# Designing a nanobody against ribosome-binding factor A

Target, bacterial ribosome-binding factor A: MASSHRVGRVRETLMREFSDIVRGLKDPRVRFVTVVDTDVSPDLRYATMYVSVIGSEEARIGATKALQGATAYIRREVARRLPMRYVPEISVTYDETAERAARLTLLIDRANAGESTAVEDAESPS

Starting nanobody, numbered sequentially along the chain: QVQLQESGGGLVQAGGSLRLSCAASGNILRIVNSGWYRQAPGKERELVAGINENGDLNYADSVKGRFTISRDNAKNTVYLQMNSLKPEDTAVYYCAVVIQLRYSPGTKSRYWGQGTQVTVSS

Predicted structure:
């Protein structure tokens, strides 16, 4: 198992590389995708890419499927770019939980007060 | 942290125009992606228009040719120009932005505005 400090460093590095790799993809389905978070297992063998999508529901589903189908390519790009001995196996997640939480907060705010605030989505695949 | 201020909504006759603004302030390095969504009573929230970091645009079919999304990166502001408005455009409009934070490198977060009512009378 890697130390928590090393896991954190790998997470931050992968976050940047995933963002750069996704920005460079030519598939039009991922044009409005943003990598918003990355989680890395303590043994550094698995990484999850959390994505946000500005688009219709159909566009969100299509973008997630396009990225899920591209995980082998993304893993190869990471291997090319980073001096890692073992590149984590990569999964892509669209996190509906953050979208649902933001929607619930908006409804509560409208019920309780008229004052507007931004709804923050720390993990916002949408 | 981050605050979004939406403005420009209101009541307008069919055929009229409105310009929505969504200004972001606070801990912002840059806006990465942004869009406008709308939600009519009893309906699901739907995308109206989006603009990504590269300036690529997408629009719902129902608003193509009538609505224009734009941005001013210096002001961290996203706009929606709505022309030729129809009663079916009546909804609460929400700004959504994905922001890279200034003091947390690699960190991005999505933010929603509070919503602004647009009502188009026939």
């Amino acid at each position: 198992m890697a130390s928590s400090h090393r896991v954190g460093r790998v997470r931050e590095t992968l976050m940047r590389e995933f963002s750069d790799i996704v920005r460079g993809l030519k598939d039009p389905r991922v044009r409005f995708v943003t990598v918003v978070d990355t989680d890395v297992s303590p043994d550094l063998r698995y990484a999850t890419m959390y994505v946000s999508v500005i688009g219709s529901e159909e566009a969100r589903i299509g973008a997630t499927k396009a990225l899920q189908g591209a995980t082998a390519y993304i893993r190869r790009e990471v291997a090319r770019r980073l001096p890692m001995r073992y590149v984590p196996e990569i999964s892509v997640t669209y996190d509906e939980t953050a979208e649902r939480a933001a929607r619930l907060t908006l409804l509560i705010d409208r019920a309780n007060a008229g004052e507007s605030t931004a709804v923050e989505d720390a993990e916002s695949p949408s | 942290q981050v605050q979004l201020q939406e403005s420009g909504g209101g009541l307008v006759q069919a055929g009229g125009s409105l310009r929505l603004s969504c200004a972001a302030s606070g801990n912002i390095l840059r806006i990465v992606n942004s869009g406008w969504y709308r939600q009519a009573p009893g309906k699901e929230r739907e995308l109206v228009a989006g603009i990504n970091e590269n300036g690529d645009l997408n629009y719902a079919d129902s608003v193509k040719g009538r609505f224009t999304i734009s941005r001013d990166n210096a002001k961290n502001t996203v706009y929606l120009q709505m022309n030729s408005l129809k009663p079916e455009d009546t909804a609460v409009y929400y700004c959504a932005v994905v922001i890279q934070l200034r003091y947390s490198p690699g960190t991005k977060s999505r933010y929603w505005g509070q919503g602004t009512q647009v009502t188009v009378s026939s």

All structures and binding effects here are computed, not measured.

## S34M, N58A, V98Y and R110T

Is this variant predicted to bind better than the starting design, our reference?

Result: No, it is predicted to be far worse. In the reference, binder Asn58 rests against target Phe32, Val98 meets target Thr34, and Arg110 hydrogen-bonds to the target's Val53 backbone. The variant has no reliable binding pose, so no single edit can be blamed.

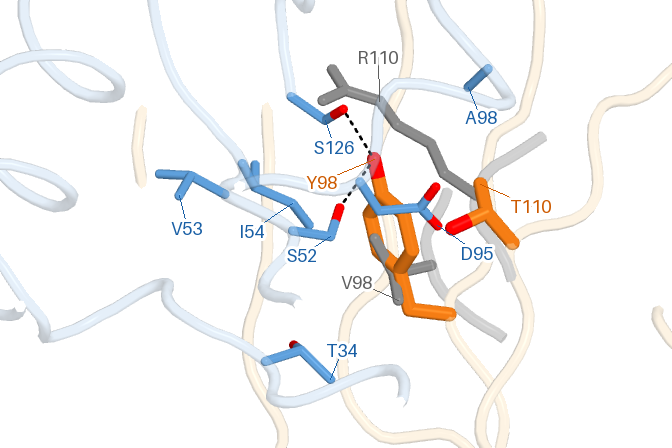
R110T and V98Y near target Thr34, Val53 and Ile54, with old side chains gray, new ones orange and target residues blue. Each close-up shows one of several predicted models, with close polar atoms joined by dashes; the text goes by what most predictions agree on, which may be fewer bonds.

## G35L, N58E and V98F

Are these edits tolerated without loss of predicted affinity?

Result: No, much of the predicted affinity is lost, and no dependable pose emerges. Binder Gly35 in CDR1 grazes target Ile54. Glycine has no side chain, so leucine may overcrowd that spot, though the other edits could also be responsible.

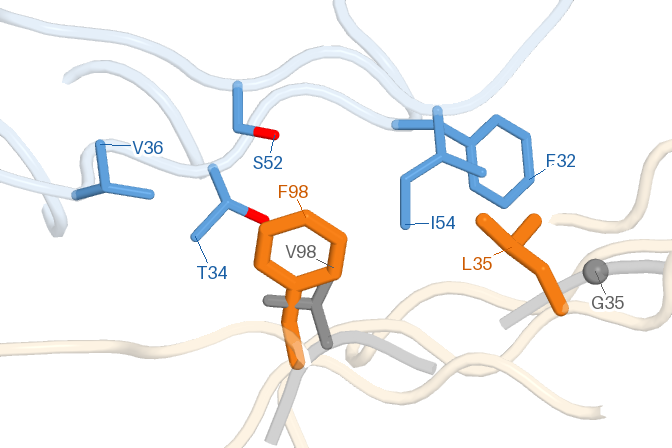
V98F and G35L near target Thr34, Val36 and Ile54.

## S34K, N52F and N58M

Do these edits improve modelled recognition of the target?

Result: No, modelled recognition worsens greatly, leaving the pose uncertain. Binder Asn52 in CDR2 lies against target Phe32 and hydrogen-bonds to the target's Arg31 backbone. Phenylalanine lacks the amide for that bond, which is one possible cause.

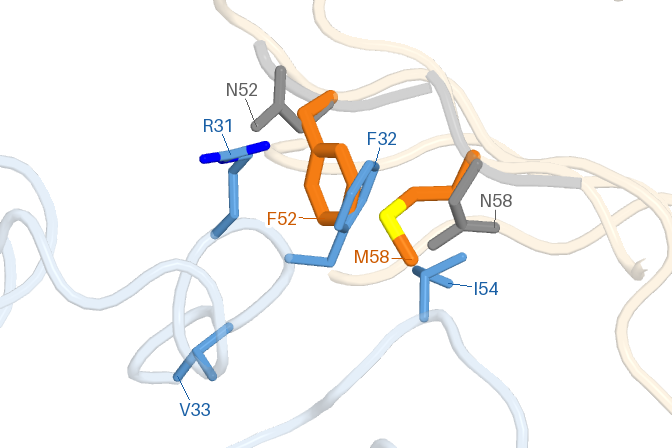
N52F and N58M overlaid on the reference pose, near target Arg31 and Phe32.

## R30K, L57K, N58Y and R110A

What effect should we expect on binding?

Result: Binding is expected to diminish sharply, with no trustworthy pose. R30K keeps a positive charge where the reference has one near target Arg23. R110A removes a long hydrogen-bond donor from beside target Val53, a plausible but unisolated cost.

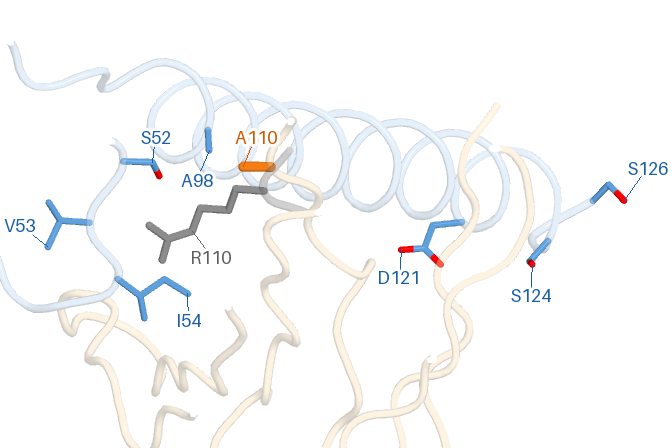
R110A near target Ser52, Val53 and Asp121.

## N33T, S34E, G50F and I51V

Is this variant predicted to be the better binder?

Result: No, it is predicted to be much worse and cannot be placed reliably. Binder Asn33 hydrogen-bonds to target Thr34 and the target's Phe32 backbone, and the shorter threonine may not reach. Binder Gly50 skims target Phe32 and Ile54, where a ring may not fit.

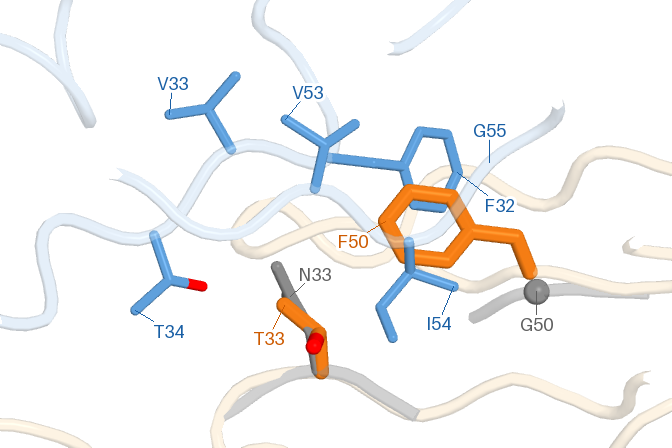
N33T and G50F overlaid on the reference pose, near target Phe32, Thr34 and Ile54.

## G50Y, L57E, K108H and R110Y

Does predicted affinity survive these edits?

Result: No, it falls steeply, and the pose is unresolved. Binder Lys108 in CDR3 hydrogen-bonds to target Ser19 and leans on target Thr34, and histidine has less reach. Binder Gly50 and Arg110 are also replaced again, so several explanations compete.

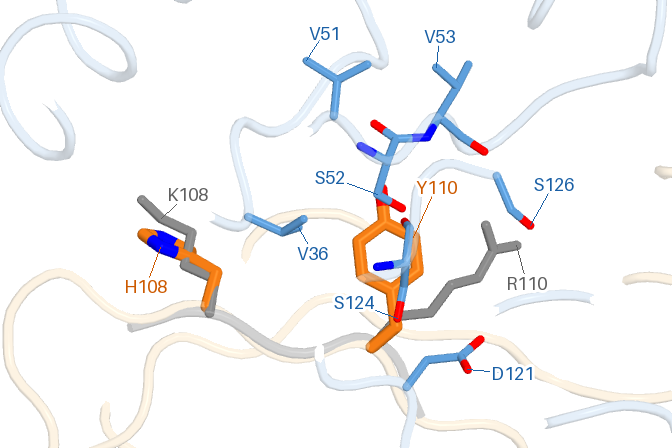
R110Y and K108H overlaid on the reference pose, near target Val36, Val53 and Asp121.

## P105G and G106L

Do these edits confer better predicted recognition?

Result: Yes, predicted recognition improves, and this variant becomes the reference. Binder Gly106 only brushes target Met15, whereas Leu106 nestles against Met15 and Arg16 on a target helix. Leucine suits methionine and the hydrocarbon stem of arginine.

Binder position 105 makes no lasting contact either way, though glycine may let CDR3 adjust. Binder Lys108 trades its bond to target Ser19 for backbone bonds with target Val35 and Val36, and binder Arg30 no longer sits near the like-charged target Arg23.

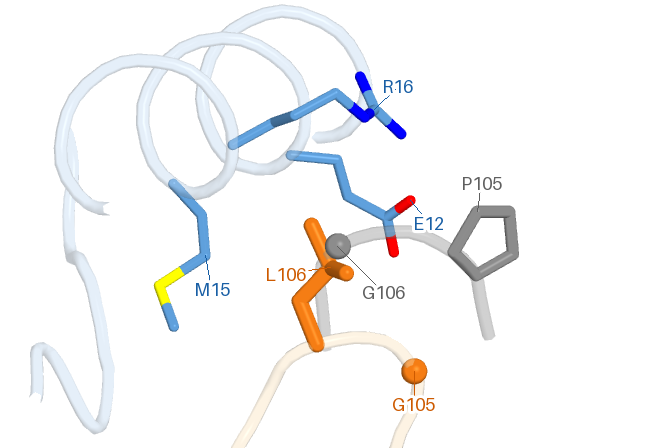
G106L and P105G near target Glu12, Met15 and Arg16.

## N54D, D56I and N58K

What is the expected effect of these CDR2 edits?

Result: They are expected to enhance binding, and all are carried forward. Binder Asp54 forms a salt bridge with target Arg23, which asparagine hardly reached. Ile56 lays a nonpolar side chain on target Phe32, a better match for a ring than aspartate.

Binder Lys58 keeps the contact with that ring and adds a hydrogen bond to the target's Ile54 backbone. Elsewhere, binder Trp112 meets target Asp121. The gain belongs to the edits jointly.

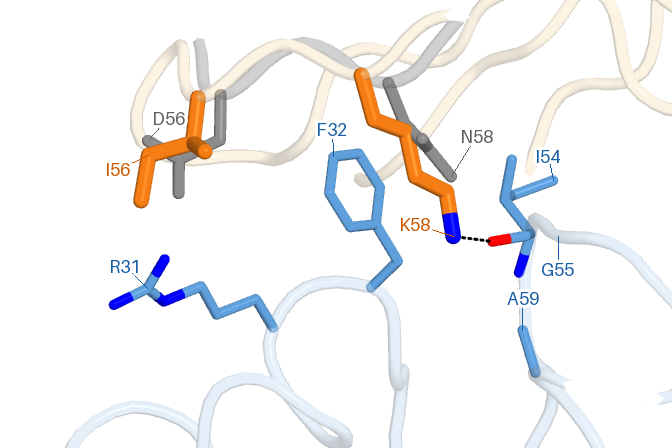
N58K and D56I near target Arg31, Phe32 and Ile54.

## G35F, G50P and I56W

Is this variant predicted to outperform the reference?

Result: No, it is predicted to be far worse, without a credible pose. Both binder glycines lie near target Ile54, where added bulk or proline's rigid backbone may be hard to accommodate. Tryptophan might also be too large for Ile56's place on target Phe32.

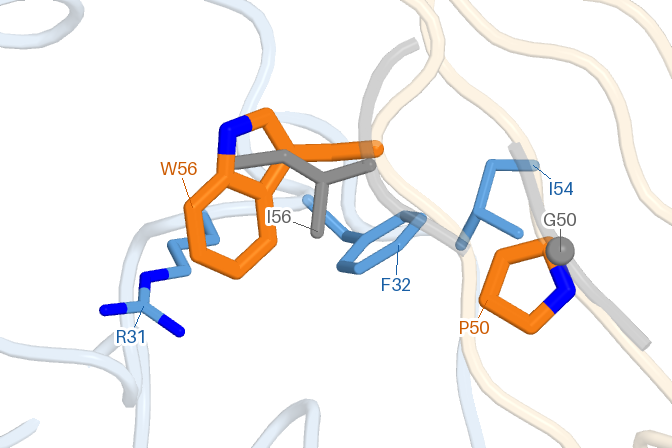
I56W and G50P overlaid on the reference pose, near target Arg31, Phe32 and Ile54.

## I51Y, N52H, S109K and Y111M

Are these edits tolerated with computed affinity intact?

Result: No, computed affinity drops heavily, and no pose is convincing. The edits disturb two regions: binder Asn52 bonds to the target's Arg31 backbone, while binder Ser109 and Tyr111 hold the target's tail around Glu120. Either disturbance could matter.

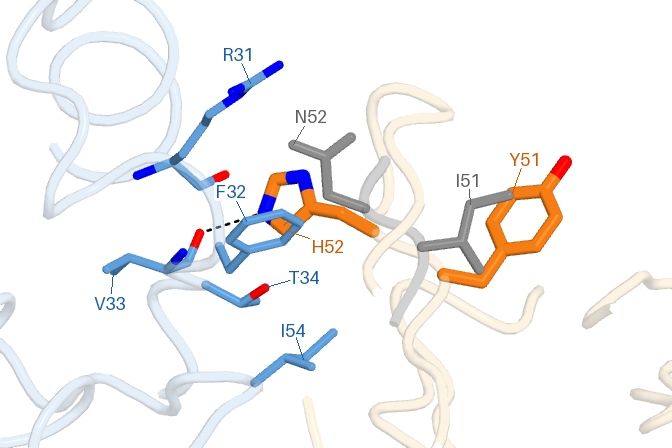
N52H and I51Y near target Arg31, Phe32 and Ile54.

## S34D, N52Y, L106F and T107G

Does this set improve predicted recognition?

Result: No, predicted recognition is far poorer, with no settled pose. Another ring replaces binder Asn52, suggesting that its compact amide matters. However, the variant also alters Leu106 against target Met15 and puts a charge beside the nonpolar target Ile54.

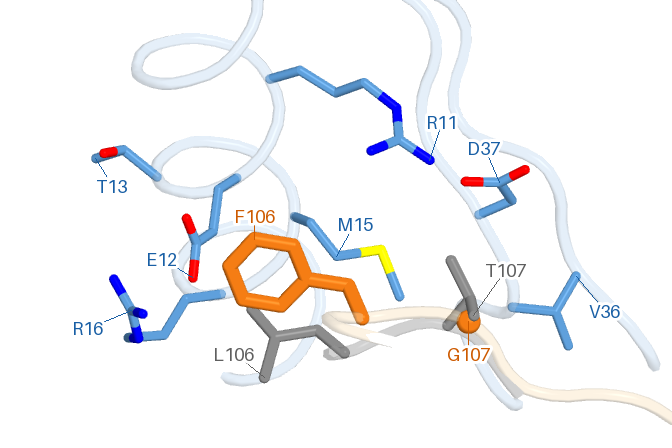
L106F and T107G overlaid on the reference pose, near target Met15, Arg16 and Asp37.

## V32G, V98F, T107R and K108V

In short, what should these edits do to binding?

Result: They are expected to strengthen it, giving a new reference. Binder Val98 touches target Thr34 and Ile54, while the broader Phe98 also covers Val36, Ser52 and Val53 on the target's strands. V98F appeared in a much poorer variant earlier, so its company evidently matters.

Binder Arg107 forms a salt bridge with target Asp37, which threonine only grazed. Val108 keeps the contact with target Thr34 and the backbone pairing with target Val36, but drops the bond to target Val35. Binder Gly32 gives up valine's contact with target Thr34.

Elsewhere, binder Asn33 and Gln114 gain packing on target Phe32 and Glu115, respectively. Binder Glu53 loses its salt bridge to target Arg23, and Trp112 its packing on target Asp121. No edit can be credited alone.

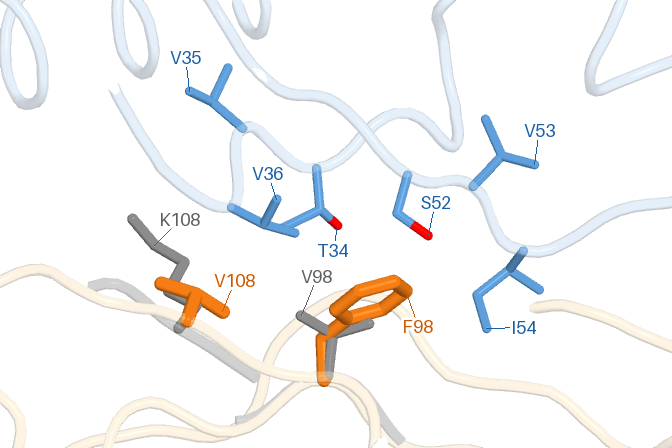
V98F and K108V, with the old binder overlaid on the new pose, near target Thr34, Val36 and Ile54.

## S34A and L57T

Is this variant predicted to bind better?

Result: No, it is predicted to be comparable, so the reference stays. Before and after, binder position 34 only skims target Ile54, and position 57 target Phe32. Binder Ile56 loses its packing on that ring and Arg107 nears the like-charged target Arg11, with little net effect.

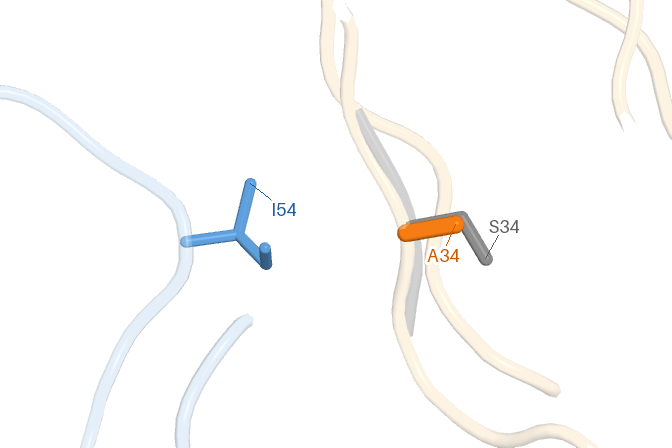
S34A beside target Ile54.

## G35L, V108N, R110Y and Y111L

Are these edits predicted to be tolerated?

Result: No, the predicted affinity loss is large, and the pose is indeterminate. Binder Arg110 now links the target's Val53 backbone to a salt bridge with target Asp121, which tyrosine cannot form. Binder Gly35 is also enlarged again, so the cause remains open.

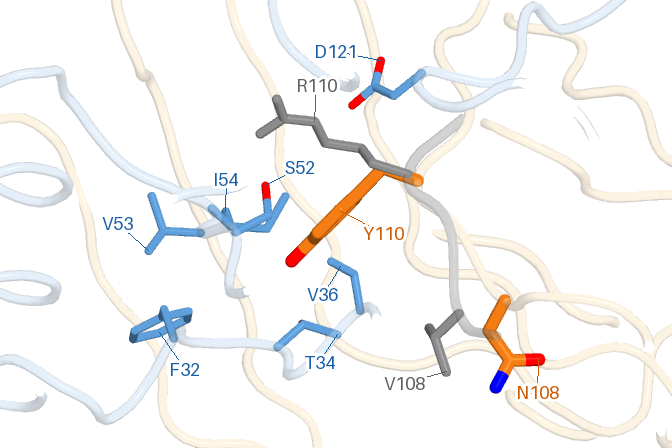
R110Y and V108N overlaid on the reference pose, near target Val36, Val53 and Asp121.

## A96P and V108T

Do these edits improve modelled recognition?

Result: No, modelled recognition worsens. Binder Pro96 presses on target Ile54 more than alanine does, but Thr108, while still touching target Thr34, loses the backbone pairing with target Val36. Threonine retains the necessary backbone groups, so one edit or both may have shifted CDR3.

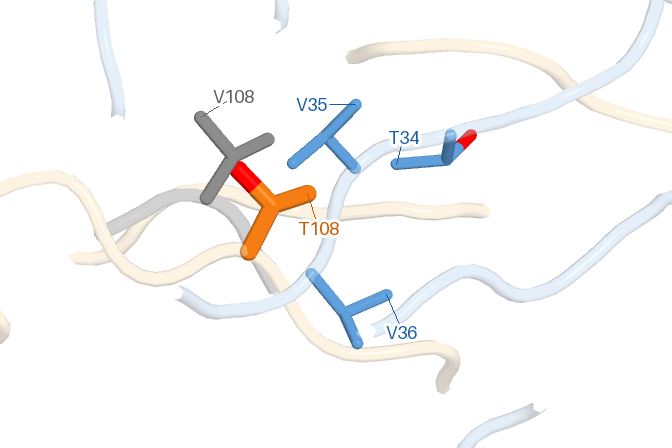
V108T near target Thr34, Val35 and Val36.

## What this target wants from a binder

The best design carries V32G, N54D, D56I, N58K, V98F, P105G, G106L, T107R and K108V. It is predicted to bind far better than the start, with a confidently modelled interface.

Final sequence: QVQLQESGGGLVQAGGSLRLSCAASGNILRIGNSGWYRQAPGKERELVAGINEDGILKYADSVKGRFTISRDNAKNTVYLQMNSLKPEDTAVYYCAVFIQLRYSGLRVSRYWGQGTQVTVSS

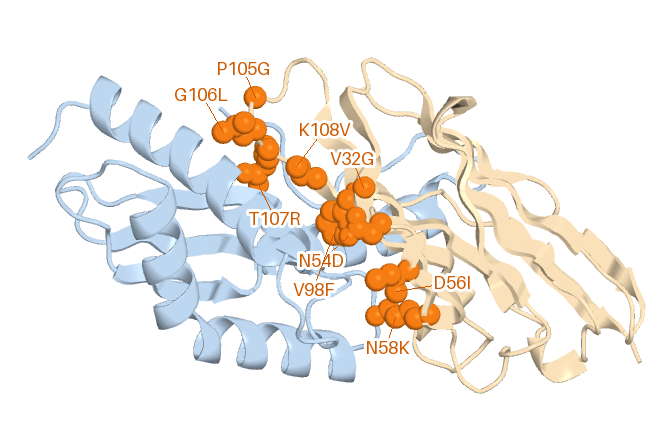
The final complex, with the target pale blue, the binder pale orange and changed side chains as orange spheres.

The predictions favor nonpolar cover from the binder: Phe98 over the target's strands, Leu106 on target Met15 and Arg16, and Ile56 on target Phe32. They also favor complementary charges, pairing binder Asp54, Arg107 and Arg110 with target Arg23, Asp37 and Asp121, respectively.

The target's backbone offers further anchors, met by the amides of binder Asn33 and Asn52, the long side chains of Lys58 and Arg110, and the backbone of Val108. Binder residues 109 to 112 hold the target's tail.

The predictions argue against replacing binder Gly35, Gly50, Asn52 or Arg110, and against large or charged residues at binder position 34. Every such variant carries other edits too, so these cautions remain inferences.